# Designing an antibody Fv against the head-to-tail stopper

Target, the head-to-tail stopper: MTFPAQFDVQYEKYRAGAKNAHGNAVDAWDPPVPRKVIGWGPPQSSQPEPKLAGHDREVVDIEVMVPPDWTSGHRDRITLPGEGITQQIGGVESTAGNPFGWVPGHIINVRRVDG

Starting Fv, with heavy (HC) and light (LC) chains each numbered sequentially: VH: QVQLQESGPGLVAPSQSLSITCTVSGFSLARHIINWVRQPPGKGLEWLGMILRGGNVFYNSALKSRLSISKDNSKSQVFLKMNSLHTDDTARYYCARLDKYGMDYWGQGTTVTVSS VL: DIVLTQSPASLSASVGETVTITCRASGNIENGLAWYQQKQGKSPQLLVYYASNLADGVPSRFSGSGSGTQYSLKINSLQPDDFGSYYCQHYYDTITFGGGTKLEIK

The two are predicted to dock like this:
């Protein structure tokens, strides 16, 4: 049981190993599909420094709150209404005992995708 | 120091709309969840809704059709609007900050009386 | 929606007594429960969060306990300042307050 995932987003799964017509490695994503999330917002306010996540310690712009059965991975894309296209940093963080203040669920750390 | 302060109309006629502003200080509105709670005279607390850090809103399902919550982070203000007022909407209206697992700071509340 | 049922609705007790207030949820809320105290004419104040953690500045004579669907607030050695109303509140699938318990001086 968790807060309802009632907010529509567009999700694009990252496809490793894609190549262009010249045989060069390129980033590729599946076509967007709609998914539902609990909510999103900037990282928690009690930290004076930027939140870092993932193996390369990238700056987290937004935390996306997702239901417990959510699956996604590093470099997947999520288009958030009002925030544009974002890209997942690292894996899904379990918050079953520590939701984004009090909501049971998981967190996805994302960064904004610059043009 | 963390503070929240509600400002509302006091007296409102039935069938009209209610607008209440919660002004916050001592913390970043963009980084916290704000709840609206009301208390009719001599009765218990009733949760109305909340606005998440990023602007997503959850409402009390029984009141959802009449409620609107929004905020302006640059002004440190959260807004509650309720349409189609009844005398049963007479209550003290509070805004409260949610931090982790509890509403840790509350405003003083503002009383709204719905009467002809 | 999960409904919270508080009992008793009101309670009379003397200074120095120990009282227990209960909150029953209509479904498992996995410790997603808080307790609030409201003194007459004042705003509510957080006492307990996540079922059993005391909020900052709350005296140790208050304690929360329970799991699943059954939760309790215990107040040892009642003080004059403890009289007022107490509310439980869950945040598991929505936010709902219990109906409240009024604690009155005997």
């Amino acid at each position: 049981m968790t807060f309802p995932a009632q907010f529509d987003v567009q999700y694009e799964k990252y496809r490793a190993g894609a190549k262009n017509a010249h045989g060069n490695a390129v980033d590729a994503w599946d076509p967007p599909v709609p998914r539902k999330v609990i909510g999103w917002g900037p990282p928690q306010s009690s930290q004076p420094e930027p939140k870092l996540a993932g193996h390369d310690r990238e700056v987290v712009d937004i935390e996306v709150m997702v239901p417990p059965d959510w699956t996604s991975g590093h470099r997947d894309r999520i288009t958030l209404p009002g925030e544009g296209i974002t890209q997942q940093i690292g894996g899904v963080e379990s918050t079953a005992g520590n939701p984004f203040g009090w909501v049971p669920g998981h967190i996805i750390n994302v960064r904004r995708v610059d043009g | 120091q963390v503070q929240l302060q509600e400002s509302g109309p006091g007296l409102v006629a039935p069938s009209q709309s209610l607008s209440i502003t919660c002004t916050v200080s001592g913390f970043s509105l963009a980084r916290h969840i704000i709840n609206w709670v009301r208390q009719p005279p001599g009765k218990g607390l009733e949760w109305l809704g909340m606005i998440l850090r990023g602007g997503n809103v959850f409402y009390n399902s029984a009141l959802k059709s009449r409620l609107s919550i929004s905020k302006d982070n640059s002004k440190s203000q959260v807004f509650l609007k309720m349409n189609s007022l009844h005398t049963d909407d007479t209550a003290r209206y509070y805004c409260a900050r949610l931090d982790k697992y509890g509403m840790d700071y509350w405003g003083q509340g503002t009383t709204v009386t719905v009467s002809s | 929606d999960i409904v919270l049922t508080q009992s008793p609705a009101s309670l009379s007790a003397s200074v120095g007594e120990t009282v227990t207030i209960t909150c029953r949820a209509s479904g498992n809320i996995e410790n997603g429960l808080a307790w609030y105290q409201q003194k007459q004419g004042k705003s509510p104040q957080l006492l307990v969060y996540y079922a059993s953690n005391l909020a900052d500045g709350v005296p140790s004579r208050f304690s929360g306990s329970g799991s699943g669907t059954q939760y309790s607030l215990k107040i040892n050695s009642l003080q004059p300042d403890d009289f007022g109303s107490y509310y439980c509140q869950h945040y598991y699938d929505t936010i709902t307050f219990g109906g409240g318990t009024k604690l009155e001086i005997k």

All structures and binding outcomes here are computed predictions, not measurements.

## Step 1

Once HC N56→E + HC K100→W is introduced, the Fv is predicted to bind much more weakly. In the starting design, HC N56 lies against target F7, G39 and W40 and hydrogen-bonds to the W40 backbone, while HC K100 touches target G101. The variant cannot be placed reliably, so the effects of the new charge and the larger ring are unresolved.

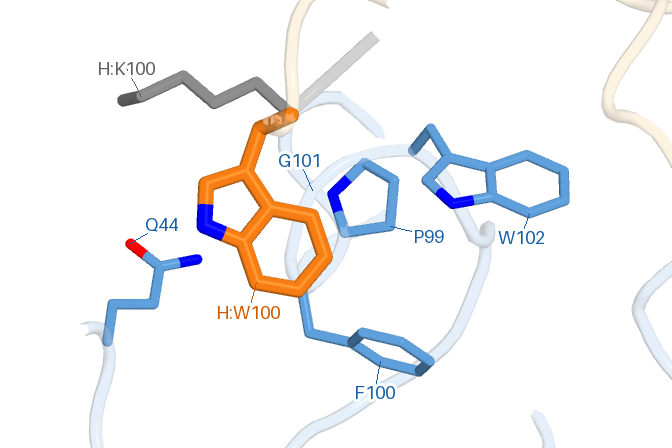
HC K100→W overlaid on the earlier pose near target P99, F100, G101 and W102, with the old side chain gray, the new one orange and target residues blue. Each close-up shows one of several predicted models, with close polar atoms joined by dashes; only those that persist from model to model count as bonds in the text.

## Step 2

HC L52→V + HC F58→V takes predicted binding far below the current lead, still the starting design. HC L52 only grazes the target, whereas HC F58 covers target F3, P4, Q6, F7 and I38. Losing that ring is the likelier cause, although the variant has no dependable pose to confirm it.

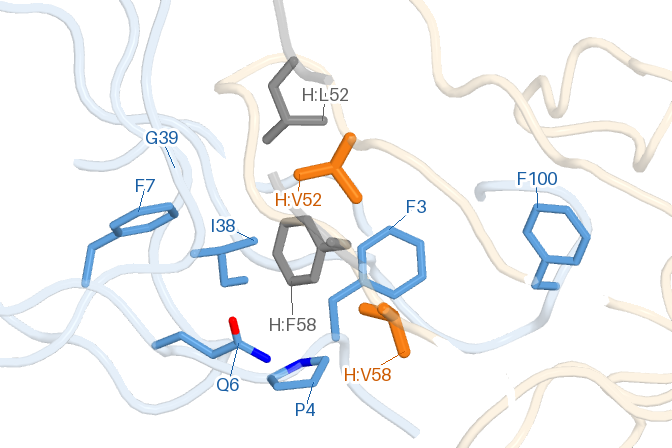
HC L52→V + HC F58→V near target F3, P4, Q6, F7 and I38.

## Step 3

For HC R31→W + HC Y101→F, modelled binding is much lower. Beforehand, HC R31 brushes target P43, S45 and Q47, and HC Y101 rests on target W102. The mutations remove a charge and a hydroxyl, but these contacts do not explain so large a drop, and the new pose is uncertain.

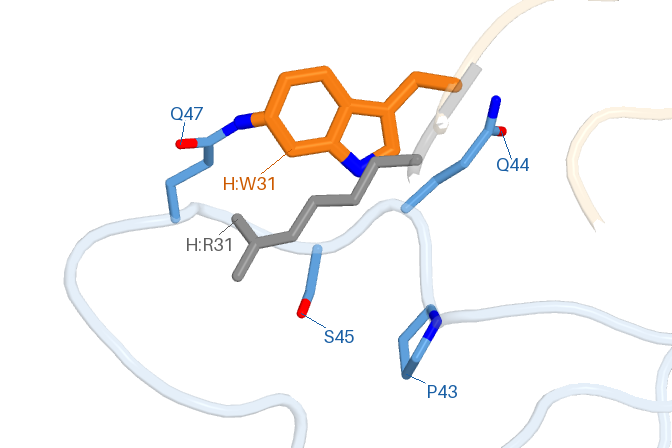
HC R31→W beside target P43, Q44, S45 and Q47.

## Step 4

With HC A30→R + HC F58→Y, the Fv becomes a tighter predicted binder, and this variant is now the current lead. HC R30 settles against target P42, which alanine hardly reached. HC Y58 keeps ring contacts with target F3, Q6 and F7 and adds hydrogen bonds to the backbone of target P4 and I38, presumably through its hydroxyl. Either mutation could supply the gain.

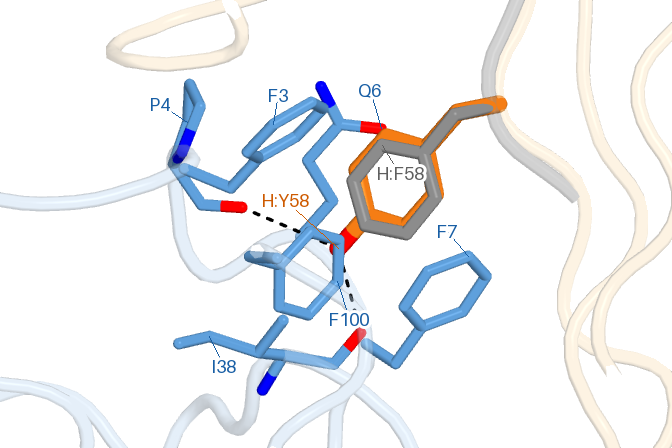
HC F58→Y among target F3, P4, Q6, F7 and I38.

## Step 5

HC V57→I + HC D99→F leaves computed binding about level with the current lead, so neither mutation is kept. HC position 57 stays marginal to the interface. HC D99 hydrogen-bonds to target Q44, but its replacement finds no lasting partner, and HC R53 also loses its bond to Q44. This suggests those bonds matter little, or that something offsets their loss.

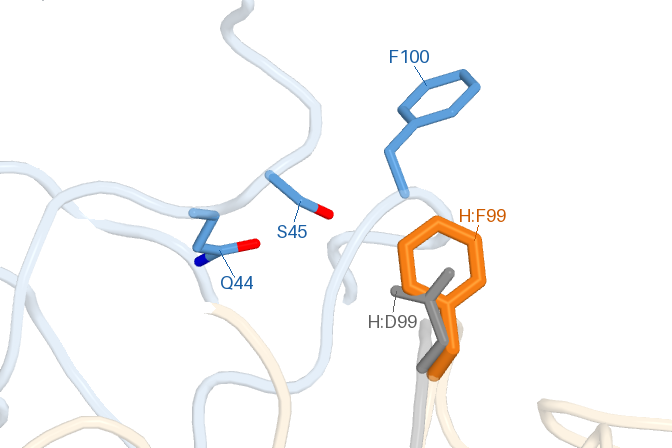
HC D99→F near target Q44, S45 and F100.

## Step 6

For HC D99→F + LC A55→E, predicted binding is higher, and both mutations join the current lead. The pose shifts, and HC F99 meets target S46 in place of the aspartate's bond to Q44. HC R31 gains contact with target E49, while HC I33 and HC M50 reach target W102.

LC position 55 has no stable target contact before or after. Since the same phenylalanine brought no gain in step 5, the accompanying mutation seems to matter, perhaps through how the Fv sits.

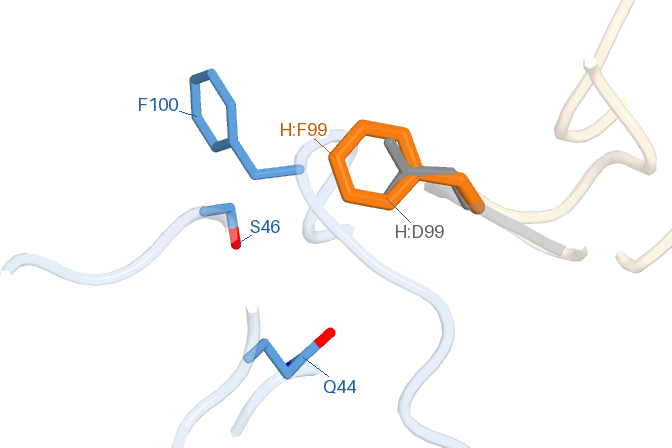
HC D99→F near target Q44, S46 and F100.

## Step 7

Once HC V57→F + LC Y50→E is introduced, the Fv is expected to bind more weakly. HC F57 gains a backbone hydrogen bond with target Q6, but LC E50 gives up the tyrosine's packing against target G97 and only skims G101. The contacts that step 6 added with target E49 and W102 also disappear, which may outweigh new ones with target F100 and M1.

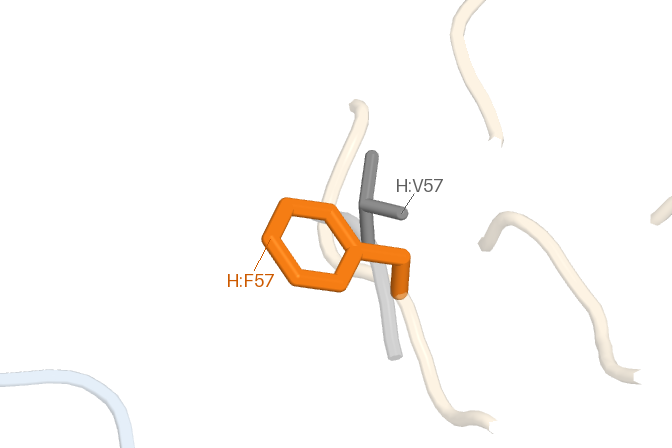
HC V57→F, with no target residue close enough to be drawn.

## Step 8

HC R31→N + HC R53→F brings modelled binding down from the current lead. HC R31 hydrogen-bonds to the backbone of target P43, Q44 and Q47 and forms a salt bridge with E49; the shorter asparagine merely grazes Q44. HC F53 lies against target G41, P42, Q44 and M65, but lacks the arginine's bond to the P42 backbone and its salt bridge with target E63. Added packing apparently cannot replace these polar interactions.

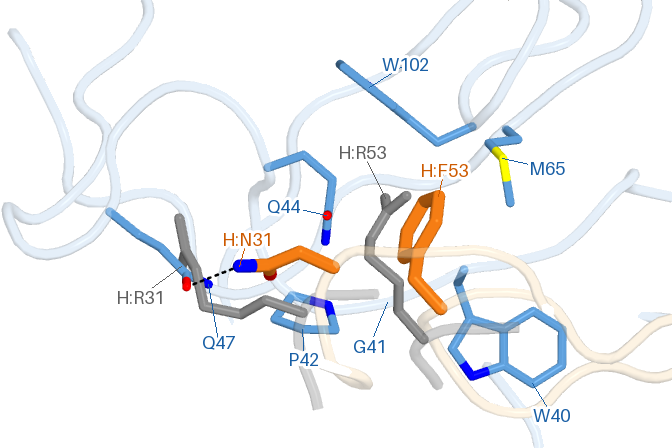
HC R31→N + HC R53→F near target G41, P42, Q44, Q47 and M65.

## Step 9

For HC N56→Q + HC Y58→Q, computed binding is lower. HC Q56 reproduces the asparagine's contacts. HC Q58 retains target F3 and the bond to the P4 backbone, but lets go of Q6, F7 and I38. The missing aromatic surface is the more plausible cause, though it is not tested alone.

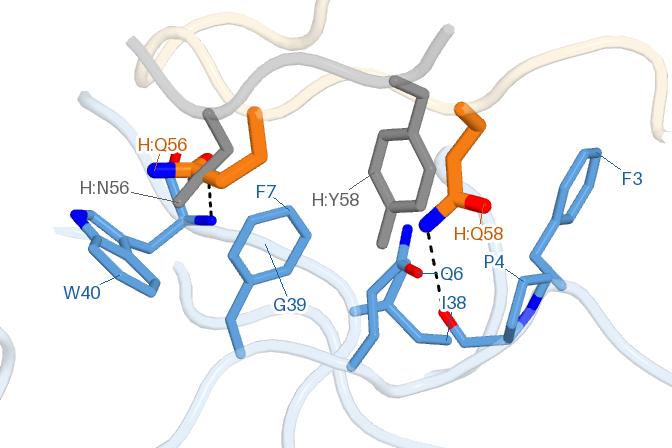
HC N56→Q + HC Y58→Q beside target F3, P4, F7, I38 and W40.

## Step 10

With HC R31→T + HC F99→W, the Fv becomes a much weaker predicted binder. HC T31 barely reaches target P43 to S45, and the arginine's backbone bonds and salt bridge with target E49 are gone. HC W99 loses contact with target S46 despite its size. As in step 8, a short neutral residue seems a poor substitute for HC R31.

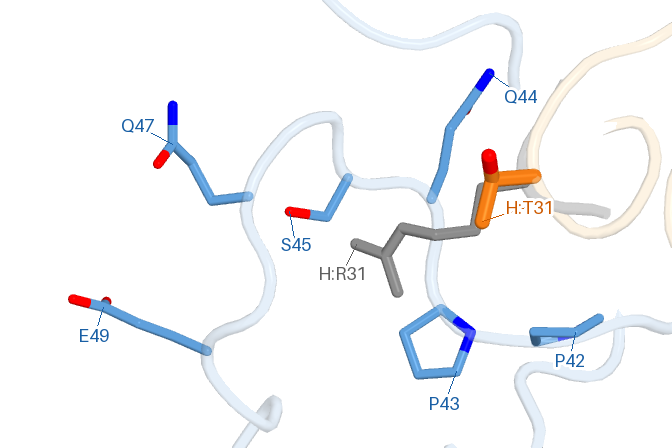
HC R31→T near target P43, Q44, S45, Q47 and E49.

## Step 11

HC G54→Y + HC L98→W sends predicted binding far below the current lead. HC G54 pairs backbone to backbone with target W40, and HC L98 sits against target W102. Large rings may crowd these close approaches, but the variant yields no trustworthy pose in which to check.

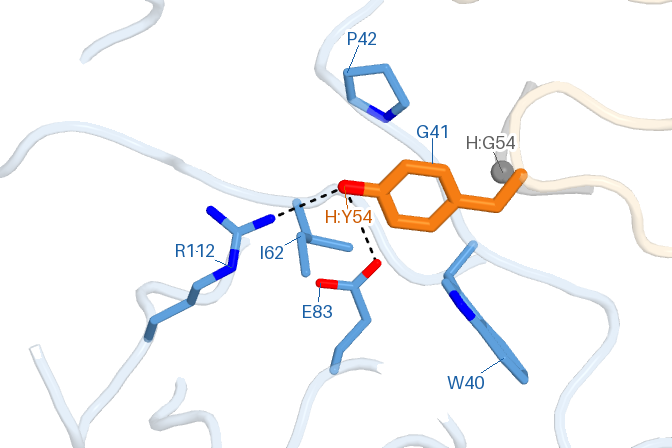
HC G54→Y near target W40, G41, P42 and I62.

## Step 12

For LC Y91→V + LC D93→N, modelled binding is lower. LC Y91 spans target M1 and W102, whereas valine reaches only W102. LC position 93 remains at the fringe of target T2 to P4. The smaller side chain at 91 may loosen the wider interface, since HC contacts with target E49, P99 and V103 also go.

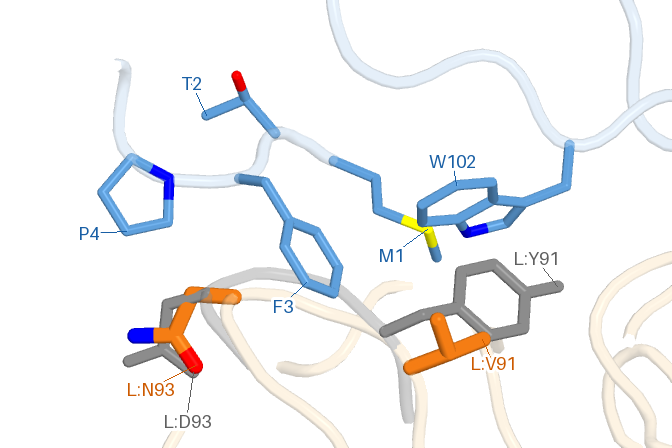
LC Y91→V + LC D93→N near target M1, T2, F3, P4 and W102.

## Step 13

Once HC R53→L + HC L98→H is introduced, the Fv is predicted to bind far more weakly. HC L53 still touches target P42 and Q44, but loses the bond to the P42 backbone and the salt bridge with target E63. The more polar HC H98 hardly meets target W102, where leucine packed. Both losses probably contribute.

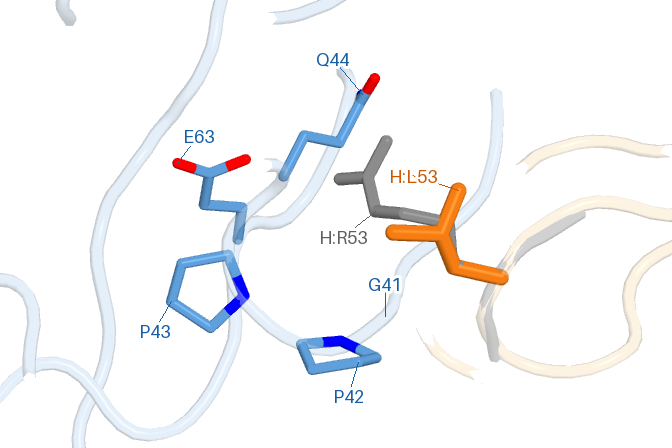
HC R53→L beside target P42, Q44 and E63.

## Step 14

HC L52→F + HC Y101→E lowers computed binding relative to the current lead. HC F52 turns glancing contacts with target I38, G39, M65 and W102 into packing. HC E101 keeps target W102 but loses M1, G101 and the hydrogen bond to the V103 backbone. A carboxylate probably suits this largely nonpolar patch less well than tyrosine does.

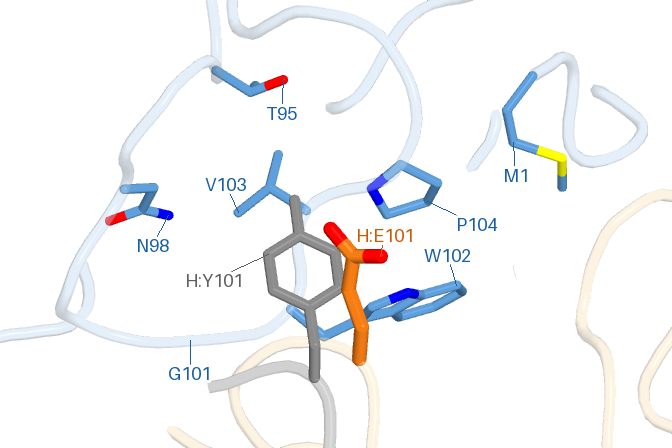
HC Y101→E among target M1, G101, W102 and V103.

## Step 15

For HC Y58→D + LC D93→N, expected binding is much lower, and no reliable pose emerges. LC D93 is peripheral, while HC Y58 lies across target F3, Q6, F7 and I38. Aspartate removes the ring and brings a charge to hydrophobic neighbors, a likely penalty that fits the ring losses in steps 2 and 9.

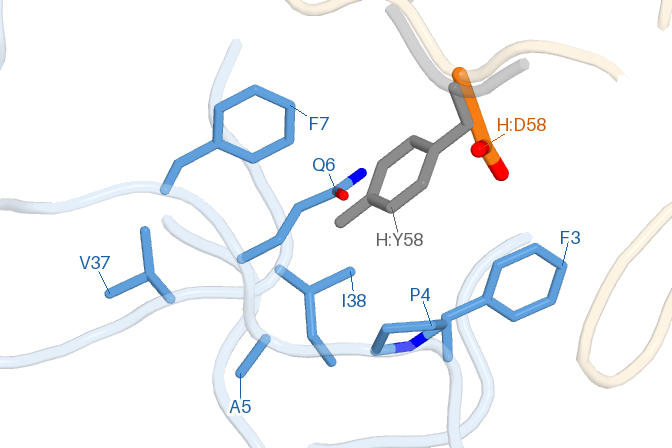
HC Y58→D near target F3, P4, Q6, F7 and I38.

## Step 16

With HC R30→W + HC M50→F, the Fv becomes a weaker predicted binder. In the current lead, HC R30 both touches target P42 and forms a salt bridge with E49; tryptophan preserves only the packing. HC F50 meets target F3 and W102, as methionine does. The lost charge may be responsible, along with HC R31 slipping off target E49 and HC Y101 losing its bond to target V103.

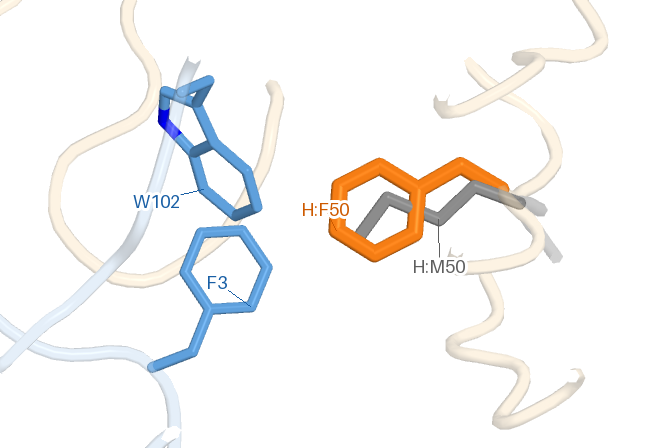
HC M50→F near target F3 and W102.

## Step 17

HC L52→F + LC G32→L moves modelled binding down from the current lead. HC F52 again packs broadly, now including target P104, while LC L32 loses glycine's faint contact with target M1. HC Y101 disengages from target M1 and V103, and HC R31 stops packing against target E49. The added bulk at either site may displace more useful contacts.

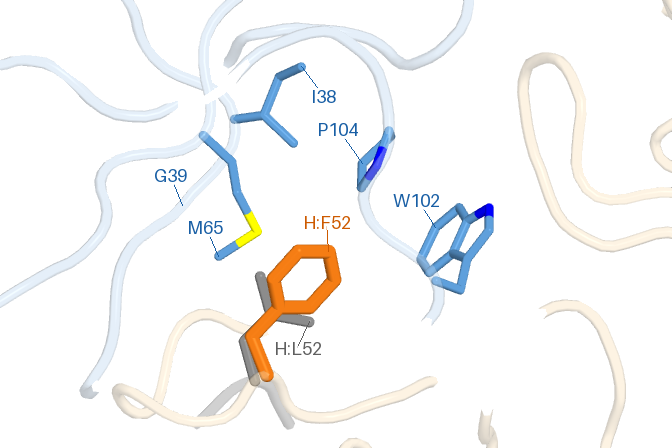
HC L52→F among target I38, G39, M65, W102 and P104.

## Step 18

For HC R30→Y + HC Y58→F, predicted binding is lower. Both positions keep their packing, but HC Y30 lacks the salt bridge with target E49, and HC F58 lacks the hydrogen bonds to the backbone of target P4 and I38. This points to the polar groups introduced in step 4, without separating their contributions.

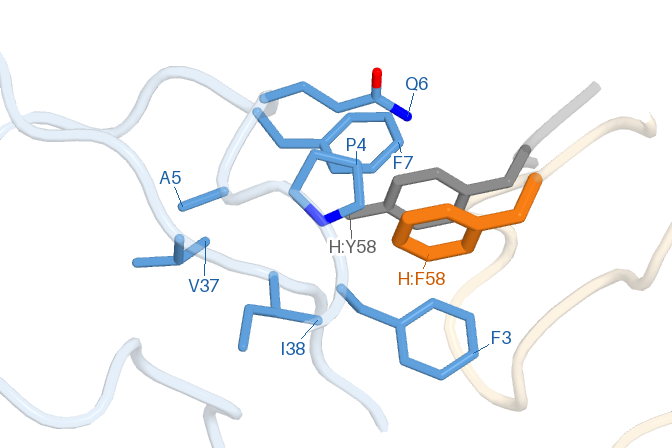
HC Y58→F near target F3, P4, Q6, F7 and I38.

## What the predictions favor

The best design comes from step 6 and carries HC A30→R + HC F58→Y + HC D99→F + LC A55→E. It is predicted to bind far better than the starting Fv, with a confidently modelled interface.

Final sequence: VH: QVQLQESGPGLVAPSQSLSITCTVSGFSLRRHIINWVRQPPGKGLEWLGMILRGGNVYYNSALKSRLSISKDNSKSQVFLKMNSLHTDDTARYYCARLFKYGMDYWGQGTTVTVSS VL: DIVLTQSPASLSASVGETVTITCRASGNIENGLAWYQQKQGKSPQLLVYYASNLEDGVPSRFSGSGSGTQYSLKINSLQPDDFGSYYCQHYYDTITFGGGTKLEIK

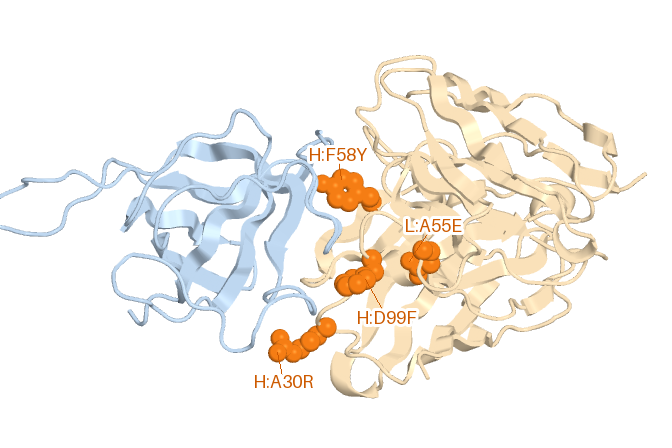
The final complex, with the target pale blue, the Fv pale orange and side chains that differ from the start as orange spheres.

Because mutations come in pairs, preferences at single positions are inferences. Along target P42 to E49 and at target E63, the predictions favor long, positive side chains. Arginines at HC 30, 31 and 53 pair with the glutamates, and the latter two also hydrogen-bond to the loop backbone.

Around target F3, F7 and I38, they favor tyrosine at HC 58, whose ring and hydroxyl can serve nonpolar surface and backbone together. Next to it, glycine at HC 54 and a neutral amide at HC 56 suit the backbone of target W40.

Target W102 is best surrounded by hydrophobic and aromatic residues: HC I33, M50, L98 and Y101, with LC Y91. Both tyrosines also reach target M1. HC F99 is favored in combination with LC E55.

The predictions argue against neutral replacements for the arginines, acids in place of interface tyrosines, and extra bulk at HC 52, 54 or 98. Added packing does not improve predicted binding where existing salt bridges or bonds to the target backbone are lost with it.